Researcher: A tyrosine on a strand of FliW, a flagellar assembly factor from Paenibacillus, lies at the heart of the site this nanobody is modelled against.

The target sequence is: MLSQFNGIQVSFQGSILGFDELDTFVMEAVEETPFAYLNSIENPELSFLVTPPFQWYKNYELQLSDLLKKRLNTERPEEILVLSIVTIRDPQQASTINLMAPLIINVSRRVGLQHVFHEQTAYKTNSPLFADDQGEGGEK

The starting nanobody is: EVQLVESGGGLVQAGESLRLSCAASGSSFNISEMGWYRQPPGKQREGVAAISVGGLINYAESVKGRFAISKANAKNTVYLQMNSLRPEDTAVYYCKVYGNNRWYWGQGTQVTVSS

Predicted starting complex, target first:
């Protein structure tokens, strides 16, 4: 549940790909679901629907490099919230989650960034969200 | 480009009912959340009813038991059934939807409840 983070402001410092003019987002949790909206302060119409990827892909792996830890100003893993951007479609089974470019947030420091996996990764930008197939993410 | 069209507003007497519709148009547009807001004369816009991305339905306390929100996904349409209308329900009613990384607002439909 993302309800504990409802209303927090997070500075992304222009790190969201394609939206480098946007800095600050406010989280709006969707009650009784694993979803939230990240609503832009600079452009109030713009919002990303997000969810923790580990909720849907149990084998999803994200290791924070020393560079990422410095950029997130974090020394403790419990400060880190990982969110993936979701696209809801009709039928619902066509909905997707972006596993290739997660948002990584230090909830204590209120800073975040979008991390993009290297081109060698098996993670995709359009993995199924509501699916029986959870094999994406390198498990053999 | 998404266009939202509200309809069903009008002038009614207290105790009567109205049904508002909000239809979204646009190819490849899928709505994950839908809601109704209203702006009474001289007051700030306030939430009335919403269907969230998980299918949960929420109502403002002032309309609970009198209003019912519903949707027709195949038509990308959300409805607001308003029963037992009161003069304080007089407002411009707006639909609000989320899709394609954006919030969209309708232009509004006037509801006027005479005493």
């Amino acid at each position: 549940m993302l309800s504990q983070f409802n209303g927090i402001q997070v500075s992304f410092q222009g790190s969201i790909l394609g939206f480098d003019e946007l800095d600050t987002f406010v989280m709006e949790a969707v009650e009784e679901t694993p979803f939230a909206y990240l609503n832009s302060i600079e452009n109030p119409e713009l919002s990303f629907l997000v969810t923790p990827p580990f909720q849907w892909y149990k084998n999803y792996e994200l290791q924070l490099s020393d560079l990422l830890k410095k950029r997130l100003n974090t020394e403790r893993p419990e400060e880190i919230l990982v969110l993936s951007i979701v696209t809801i479609r009709d039928p619902q089974q066509a909905s997707t989650i972006n596993l290739m470019a997660p948002l990584i947030i230090n909830v204590s420091r209120r800073v975040g960034l979008q991390h993009v996996f290297h081109e060698q990764t098996a993670y995709k930008t359009n993995s199924p969200l509501f699916a029986d197939d959870q094999g994406e993410g390198g498990e053999k | 480009e998404v266009q939202l069209v509200e309809s069903g507003g009008g002038l009614v007497q207290a105790g009567e009912s109205l049904r508002l519709s909000c239809a979204a148009s646009g190819s490849s547009f899928n709505i994950s959340e839908m809601g109704w807001y209203r702006q009474p004369p001289g007051k700030q816009r306030e939430g009335v009813a919403a269907i969230s991305v998980g299918g949960l339905i929420n109502y403002a306390e002032s309309v609970k038991g009198r209003f019912a929100i519903s949707k027709a996904n195949a038509k990308n349409t959300v409805y607001l059934q308003m029963n037992s209308l009161r003069p304080e329900d007089t407002a411009v009613y707006y639909c609000k939807v989320y899709g394609n990384n954006r919030w969209y607002w309708g232009q509004g439909t006037q509801v006027t409840v005479s005493s």

How do they meet?

Modeller: All structures and binding effects here are computed predictions, not laboratory measurements. Numbering runs sequentially along each chain, without an antibody scheme.

That tyrosine is the target's Tyr37, surrounded by the binder's Glu33, Tyr98 and Trp103. The binder's CDR3 loop pairs its backbone with the target's Glu45 and Ser47. In CDR2, Val53 rests against the target's Phe35, Leu49 and Ile88, while CDR1 meets the target loop carrying Ile88 and Arg89. Each step starts from the parent sequence, meaning the best design so far.

Researcher: What do Ser52→Asp in CDR2 and Arg102→Glu in CDR3 do together?

Modeller: Predicted affinity is far lower. In the parent sequence, Ser52 grazes the target's Val30, and Arg102 forms a salt bridge with its Glu45. The variant cannot be placed reliably, but one new carboxylate would plausibly face a hydrophobic residue and the other a like charge. Either could be responsible.

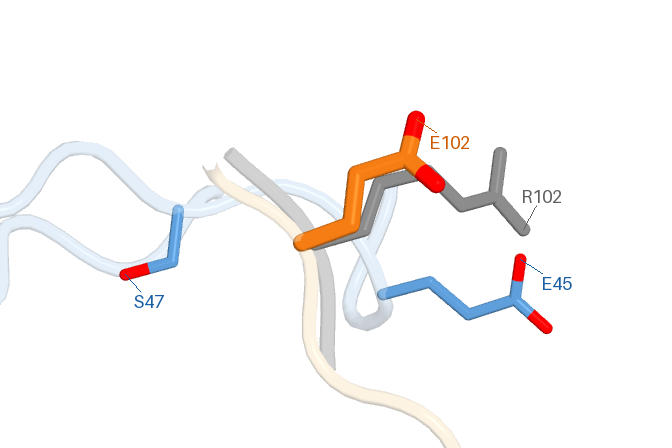
Arg102→Glu is overlaid on the earlier pose, with the old side chain gray, the new one orange and the target's Glu45 and Ser47 blue. Here and below, any dashes link polar atoms that lie close in one sampled model; only those that persist from model to model count as bonds in the text.

Researcher: How about Val53→Ile in CDR2 with Tyr98→Trp in CDR3?

Modeller: The pair lowers predicted affinity. Val53 sits among hydrophobic target residues, while Tyr98 lies against the target's Tyr37 and hydrogen-bonds to its backbone at Ser47 and Leu49. Both replacements are larger and might crowd these spots, though the new arrangement is too uncertain to tell.

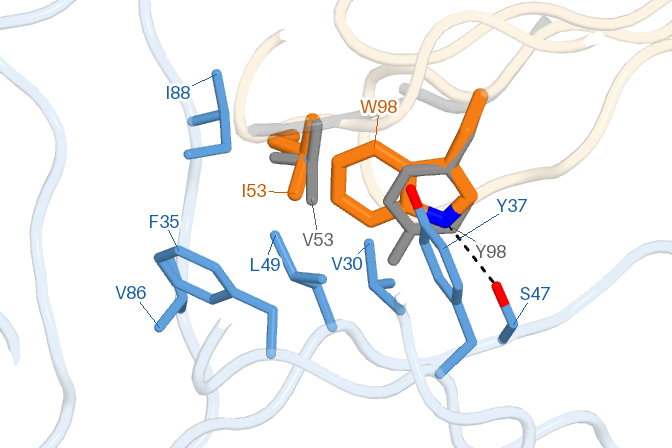
Tyr98→Trp and Val53→Ile appear with target residues including Phe35, Tyr37, Ser47, Leu49 and Ile88.

Researcher: And Trp103→His alone, in CDR3?

Modeller: That gives far lower predicted affinity. Trp103 covers the target's Tyr37 and Ser47, hydrogen-bonds to Asn39 and pairs its backbone with Glu45. Histidine's smaller ring probably cannot span the same surface, but its contacts are unresolved.

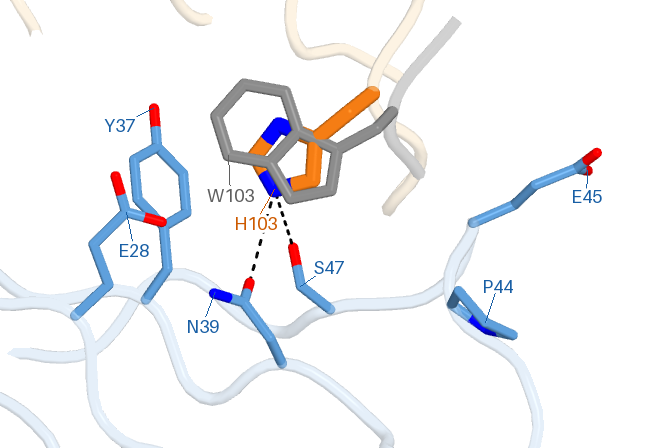
Trp103→His is shown near the target's Tyr37, Asn39, Glu45 and Ser47.

Researcher: What follows from Leu56→Tyr in CDR2 plus Trp103→Lys?

Modeller: Predicted affinity is lower. Leu56 leans on the target's Glu32, and Trp103 on its Tyr37. I suspect the loss of the flat indole ring, but with both changes present and no dependable structure, that is only an inference.

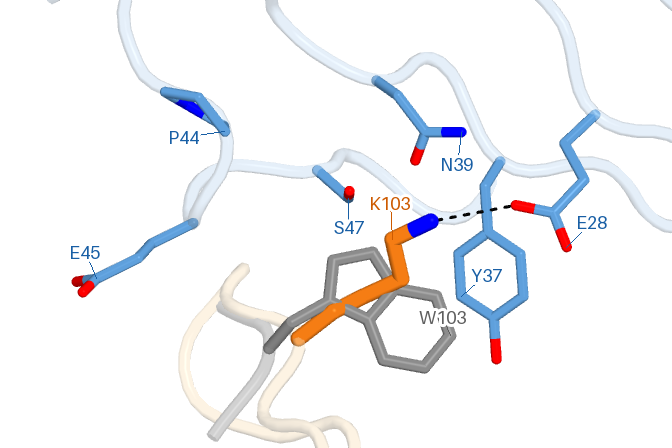
Trp103→Lys is drawn beside the target's Tyr37, Asn39, Pro44 and Glu45.

Researcher: What about Tyr98→Phe with Arg102→Lys?

Modeller: This step also has lower predicted affinity. Phenylalanine lacks the hydroxyl that Tyr98 offers the target backbone, and lysine keeps the charge facing the target's Glu45 without arginine's reach or broad hydrogen-bonding group. Either might matter, and the variant's placement is unclear.

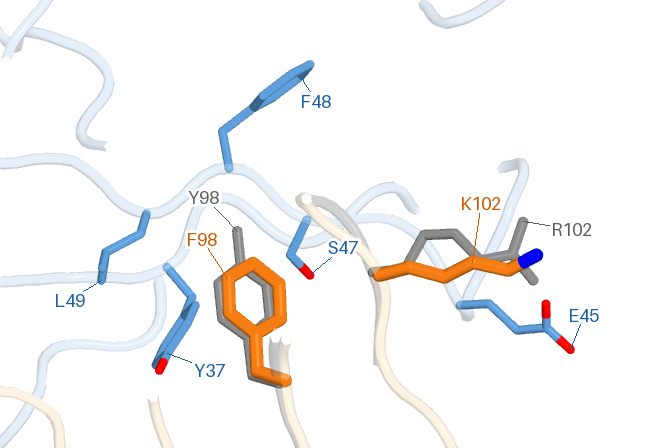
Tyr98→Phe and Arg102→Lys appear with the target's Tyr37, Glu45, Ser47 and Leu49.

Researcher: And Arg102→Leu by itself?

Modeller: It lowers predicted affinity. No trustworthy complex emerges, but leucine cannot replace the salt bridge to the target's Glu45, which suggests that this charge pairing contributes.

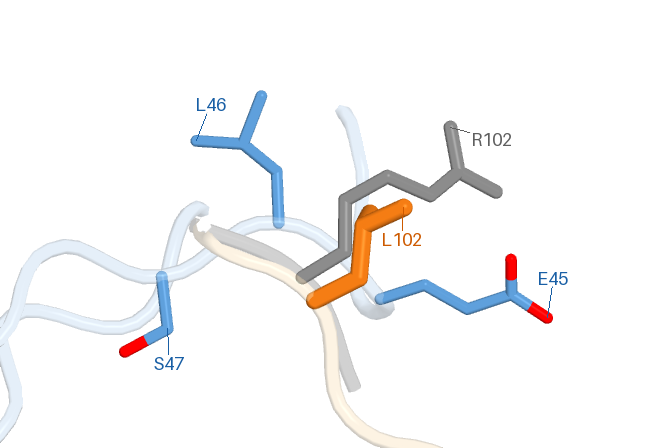
Arg102→Leu is shown by the target's Glu45, Leu46 and Ser47.

Researcher: How does Trp103→Val fare?

Modeller: Its predicted affinity is lower, so the starting design remains the parent sequence. Valine is hydrophobic, but its short side chain cannot hydrogen-bond to the target's Asn39 and probably covers little of Tyr37. Without reliable new contacts, I cannot explain why histidine costs more.

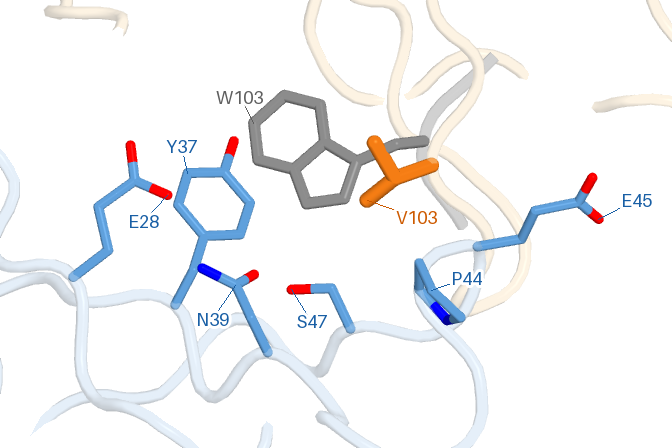
Trp103→Val is drawn with the target's Tyr37, Asn39, Glu45 and Ser47.

Researcher: What does Ser52→Phe do?

Modeller: Predicted affinity is far higher, and this becomes the parent sequence. Where serine only brushes the target's Val30, the phenyl ring nestles among Val30, Thr33, Phe35, Tyr37 and Leu49. It seems to fill a largely hydrophobic hollow that serine leaves open. Nearby, the binder's Ser32 gains a hydrogen bond to Tyr37, and its Val53 exchanges contact with the target's Phe35 for Gln92.

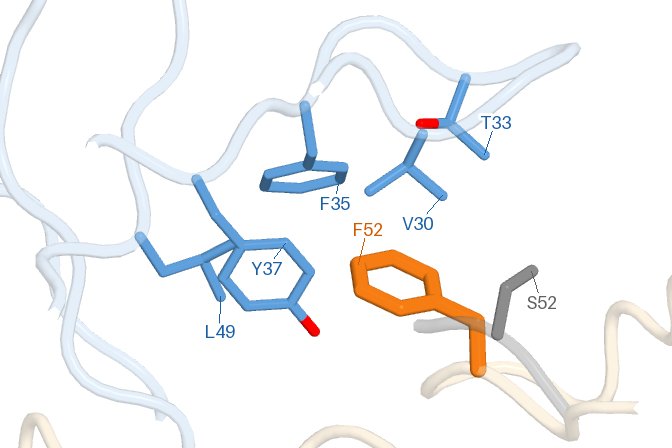
Ser52→Phe is shown among the target's Val30, Thr33, Phe35, Tyr37 and Leu49.

Researcher: With Phe52 in place, what about Tyr98→His?

Modeller: Predicted affinity is higher, so His98 is carried forward. It retains the contact with the target's Tyr37 and the hydrogen bond to the Ser47 backbone, but lets go of Leu49. The binder's Trp103 gains a hydrogen bond to Ser47. A compact polar ring may let CDR3 settle better, although the contacts alone do not clearly explain the gain.

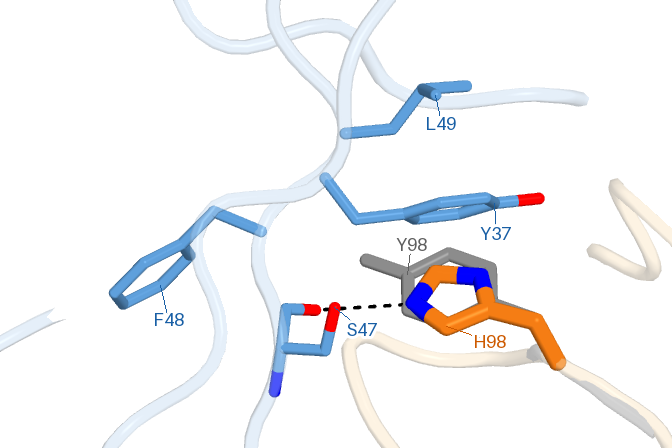
Tyr98→His appears beside the target's Tyr37, Ser47, Phe48 and Leu49.

Researcher: What happens with Gly54→Phe and Leu56→Ser, both in CDR2?

Modeller: Together they give higher predicted affinity, and both join the parent sequence. Gly54 offers just a backbone hydrogen bond to the target's Gln92, whereas Phe54 reaches Phe35, Ile88, Gln92, Leu129 and Phe130. Ser56 trades leucine's contact with the target's Glu32 and Thr33 for a hydrogen bond to the Glu31 backbone. The binder's Asn30 and Val53 also gain hydrogen bonds, to Ile88 and Gln92 respectively. Covering another hydrophobic patch is a likely benefit, but this step does not separate the changes.

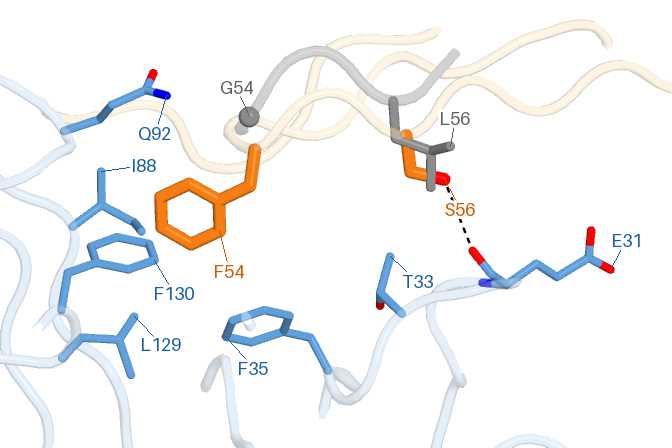
Gly54→Phe and Leu56→Ser are shown with the target's Glu31, Phe35, Ile88, Gln92, Leu129 and Phe130.

Researcher: From there, how do Phe54→Asn and Ser56→Arg compare?

Modeller: They leave predicted affinity lower. Asn54 withdraws from the hydrophobic patch and only skims the target's Thr33, Gln92 and Lys140, while the binder's Asn30 loses its hydrogen bond to Ile88 and its contact with Arg89. Arg56 lies along the target's Glu32 and Thr33 and forms a salt bridge with Glu32, apparently too little to compensate.

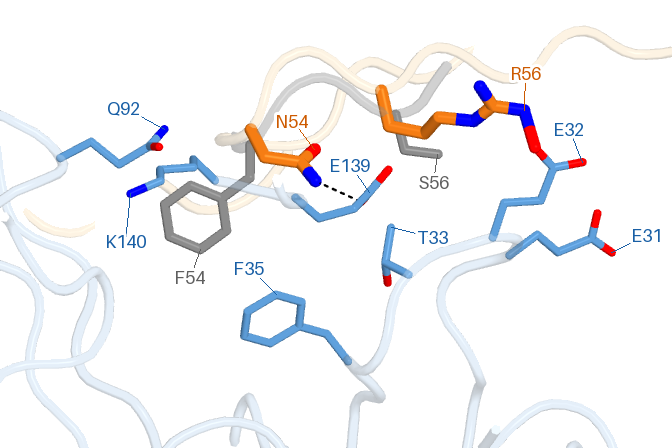
Phe54→Asn and Ser56→Arg appear with the target's Glu32, Thr33, Phe35, Gln92 and Lys140.

Researcher: What about Asn101→Trp in CDR3?

Modeller: Predicted affinity is about the same, so Asn101 stays. Both residues pair their backbone with the target's Ser47 and touch Phe48. Tryptophan adds contact with the target's Ile85 and a hydrogen bond to the Val86 backbone, with no evident benefit. The shared backbone pairing may be what counts here.

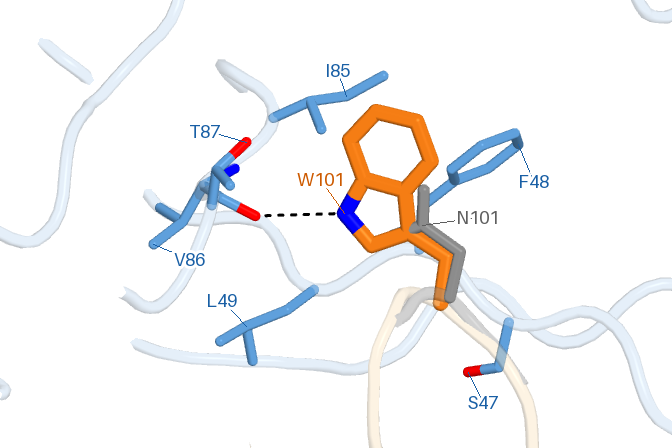
Asn101→Trp is drawn near the target's Ser47, Phe48, Ile85 and Val86.

Researcher: And Phe52→Tyr?

Modeller: That change makes predicted affinity far lower. In the current parent sequence, Phe52 contacts the target's Val30, Thr33, Phe35 and Leu49, but tyrosine keeps only Val30. The hydrogen bonds from the binder's Val53 to Gln92 and Ser56 to Glu31 disappear too. The hollow probably has no room or partner for a hydroxyl, so the ring shifts and disturbs CDR2.

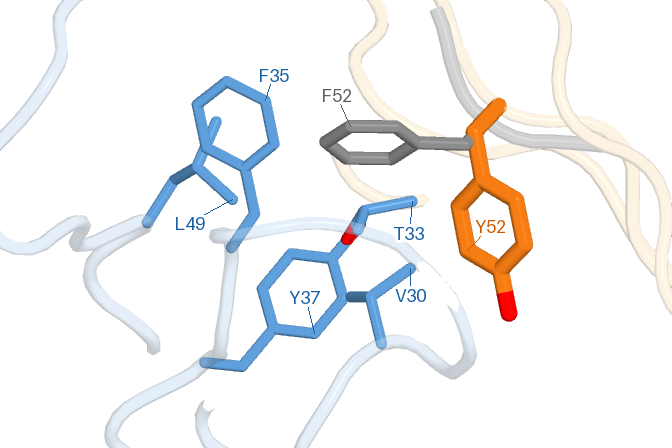
Phe52→Tyr is shown with the target's Val30, Thr33, Phe35, Tyr37 and Leu49.

Researcher: What comes of Ser56→Asn?

Modeller: Predicted affinity is essentially unchanged, and the parent sequence keeps serine. Asparagine rests on the target's Thr33 instead of bonding to the Glu31 backbone, and the binder's Val53 loses its hydrogen bond to Gln92. Neither bond therefore looks essential.

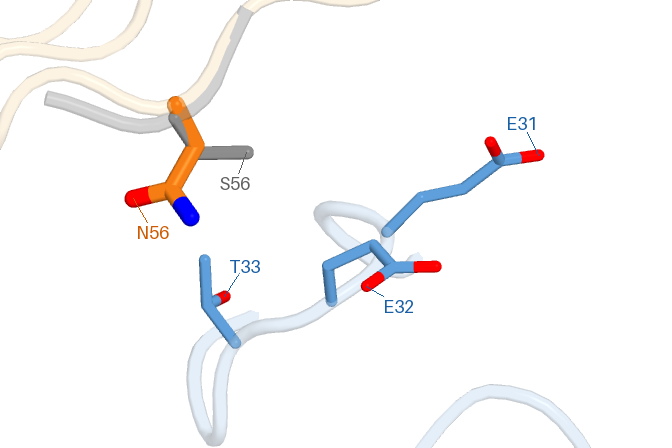
Ser56→Asn appears beside the target's Glu31, Glu32 and Thr33.

Researcher: How about Phe54→Glu with Arg102→Lys?

Modeller: The result is lower predicted affinity. Glu54 leaves the hydrophobic patch, with only glancing contact at the target's Thr33 and Gln92. Lys102 scarcely reaches the target's Glu45 and Ser47, so the salt bridge is lost despite the retained charge. The binder's Val53 and Ser56 lose their hydrogen bonds, while its Asn30 gains one to the Asp90 backbone. Both changes plausibly cost something, in unknown shares.

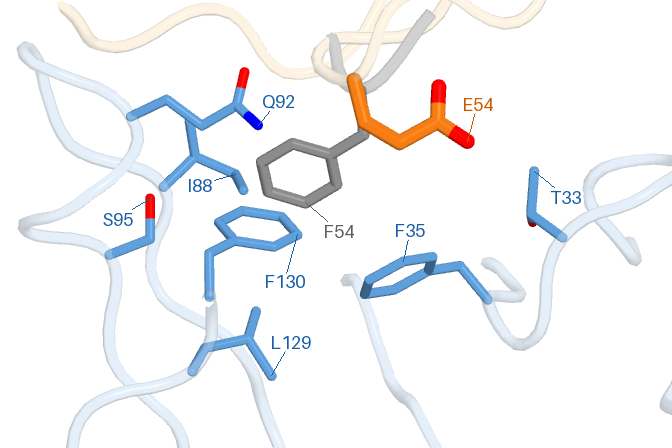
Phe54→Glu is drawn with the target's Thr33, Phe35, Ile88, Gln92, Leu129 and Phe130.

Researcher: What do Phe52→Ser and Asn58→Asp do in CDR2?

Modeller: Predicted affinity comes out far lower. Serine vacates the hollow, keeping only faint contact with the target's Val30, and the binder's Phe54 slips off Leu129. Asn58 hardly meets the target's Glu31, but aspartate puts a like charge close to it. The earlier step with Ser52→Phe alone suggests that losing the ring matters greatly, and repulsion may add to the cost.

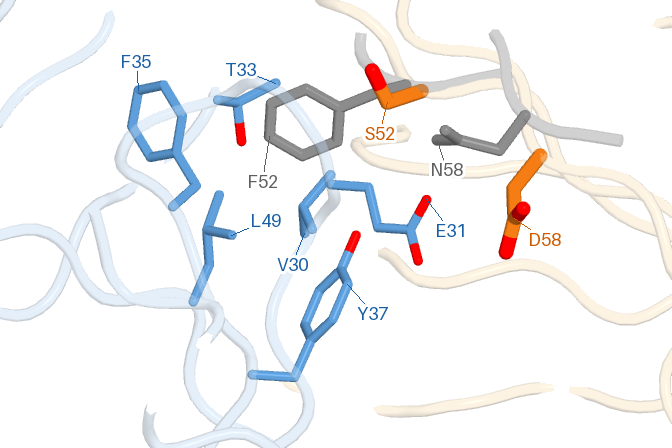
Phe52→Ser and Asn58→Asp are shown with the target's Val30, Glu31, Phe35 and Leu49.

Researcher: And Trp103→Lys alone, on this parent sequence?

Modeller: Predicted affinity is lower. Lysine preserves the backbone pairing with the target's Glu45, lies against Asn39 and Ser47, and hydrogen-bonds to the Pro44 backbone. However, it gives up the Tyr37 contact and the hydrogen bonds to Asn39 and Ser47, and the binder's His98 also loses its bond to Ser47. As with histidine and valine, the indole's combination of breadth and hydrogen bonding seems hard to replace.

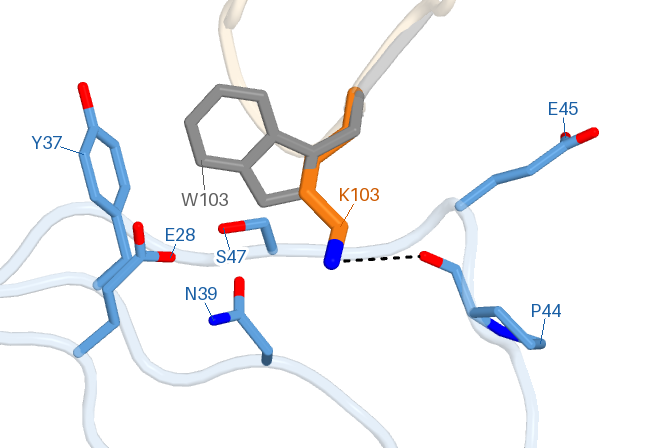
Trp103→Lys appears with the target's Tyr37, Asn39, Pro44, Glu45 and Ser47.

Researcher: What does Ser56→Gln do?

Modeller: It leaves predicted affinity roughly level, so serine stays. Like asparagine, glutamine touches the target's Thr33, while the bond to Glu31 and the one from the binder's Val53 to Gln92 are lost. This position appears to accept several neutral polar side chains.

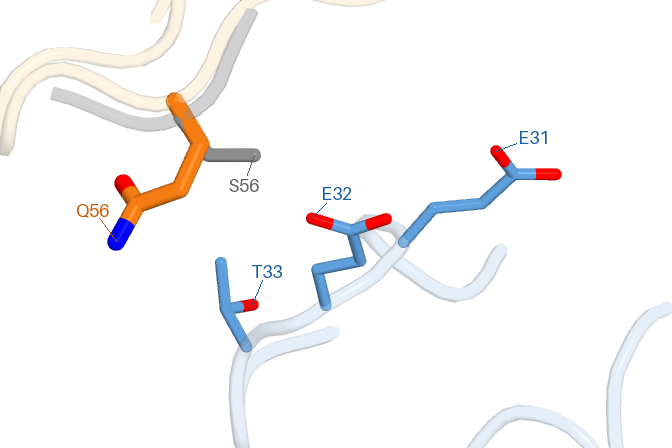
Ser56→Gln is drawn beside the target's Glu31, Glu32 and Thr33.

Researcher: Which design is best overall?

Modeller: The one carrying Ser52→Phe, Gly54→Phe, Leu56→Ser and Tyr98→His. Its predicted affinity is far higher than the starting nanobody's, and its interface is modelled with confidence.

Its sequence is: EVQLVESGGGLVQAGESLRLSCAASGSSFNISEMGWYRQPPGKQREGVAAIFVFGSINYAESVKGRFAISKANAKNTVYLQMNSLRPEDTAVYYCKVHGNNRWYWGQGTQVTVSS

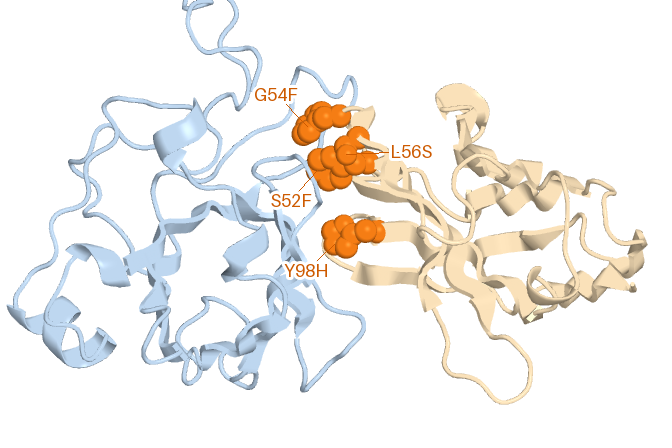
The whole final complex shows the target in pale blue and the binder in pale orange, with side chains that differ from the start as orange spheres.

Researcher: So what does this target want from a binder?

Modeller: The predictions favor hydrophobic rings in CDR2. The clearest case is phenylalanine at binder position 52, against the target's Val30, Thr33, Phe35 and Leu49. Phenylalanine at 54, facing the target's Ile88, Leu129 and Phe130, also looks favorable, though that evidence comes only from paired changes.

In CDR3, they favor histidine at 98 and tryptophan at 103, both touching the target's Tyr37 while hydrogen-bonding nearby, and arginine at 102 opposite Glu45. Position 101 supplies backbone pairing with either asparagine or tryptophan, and 56 in CDR2 accepts serine, asparagine or glutamine. CDR1's Asn30, Ser32 and Glu33 add hydrogen bonds, but no step varies them.

The predictions argue against tyrosine or serine at 52, smaller replacements for Trp103 and giving up the salt bridge at 102. More tentatively, they disfavor polar side chains at 54 and acidic ones facing the target's Glu31 or Glu45.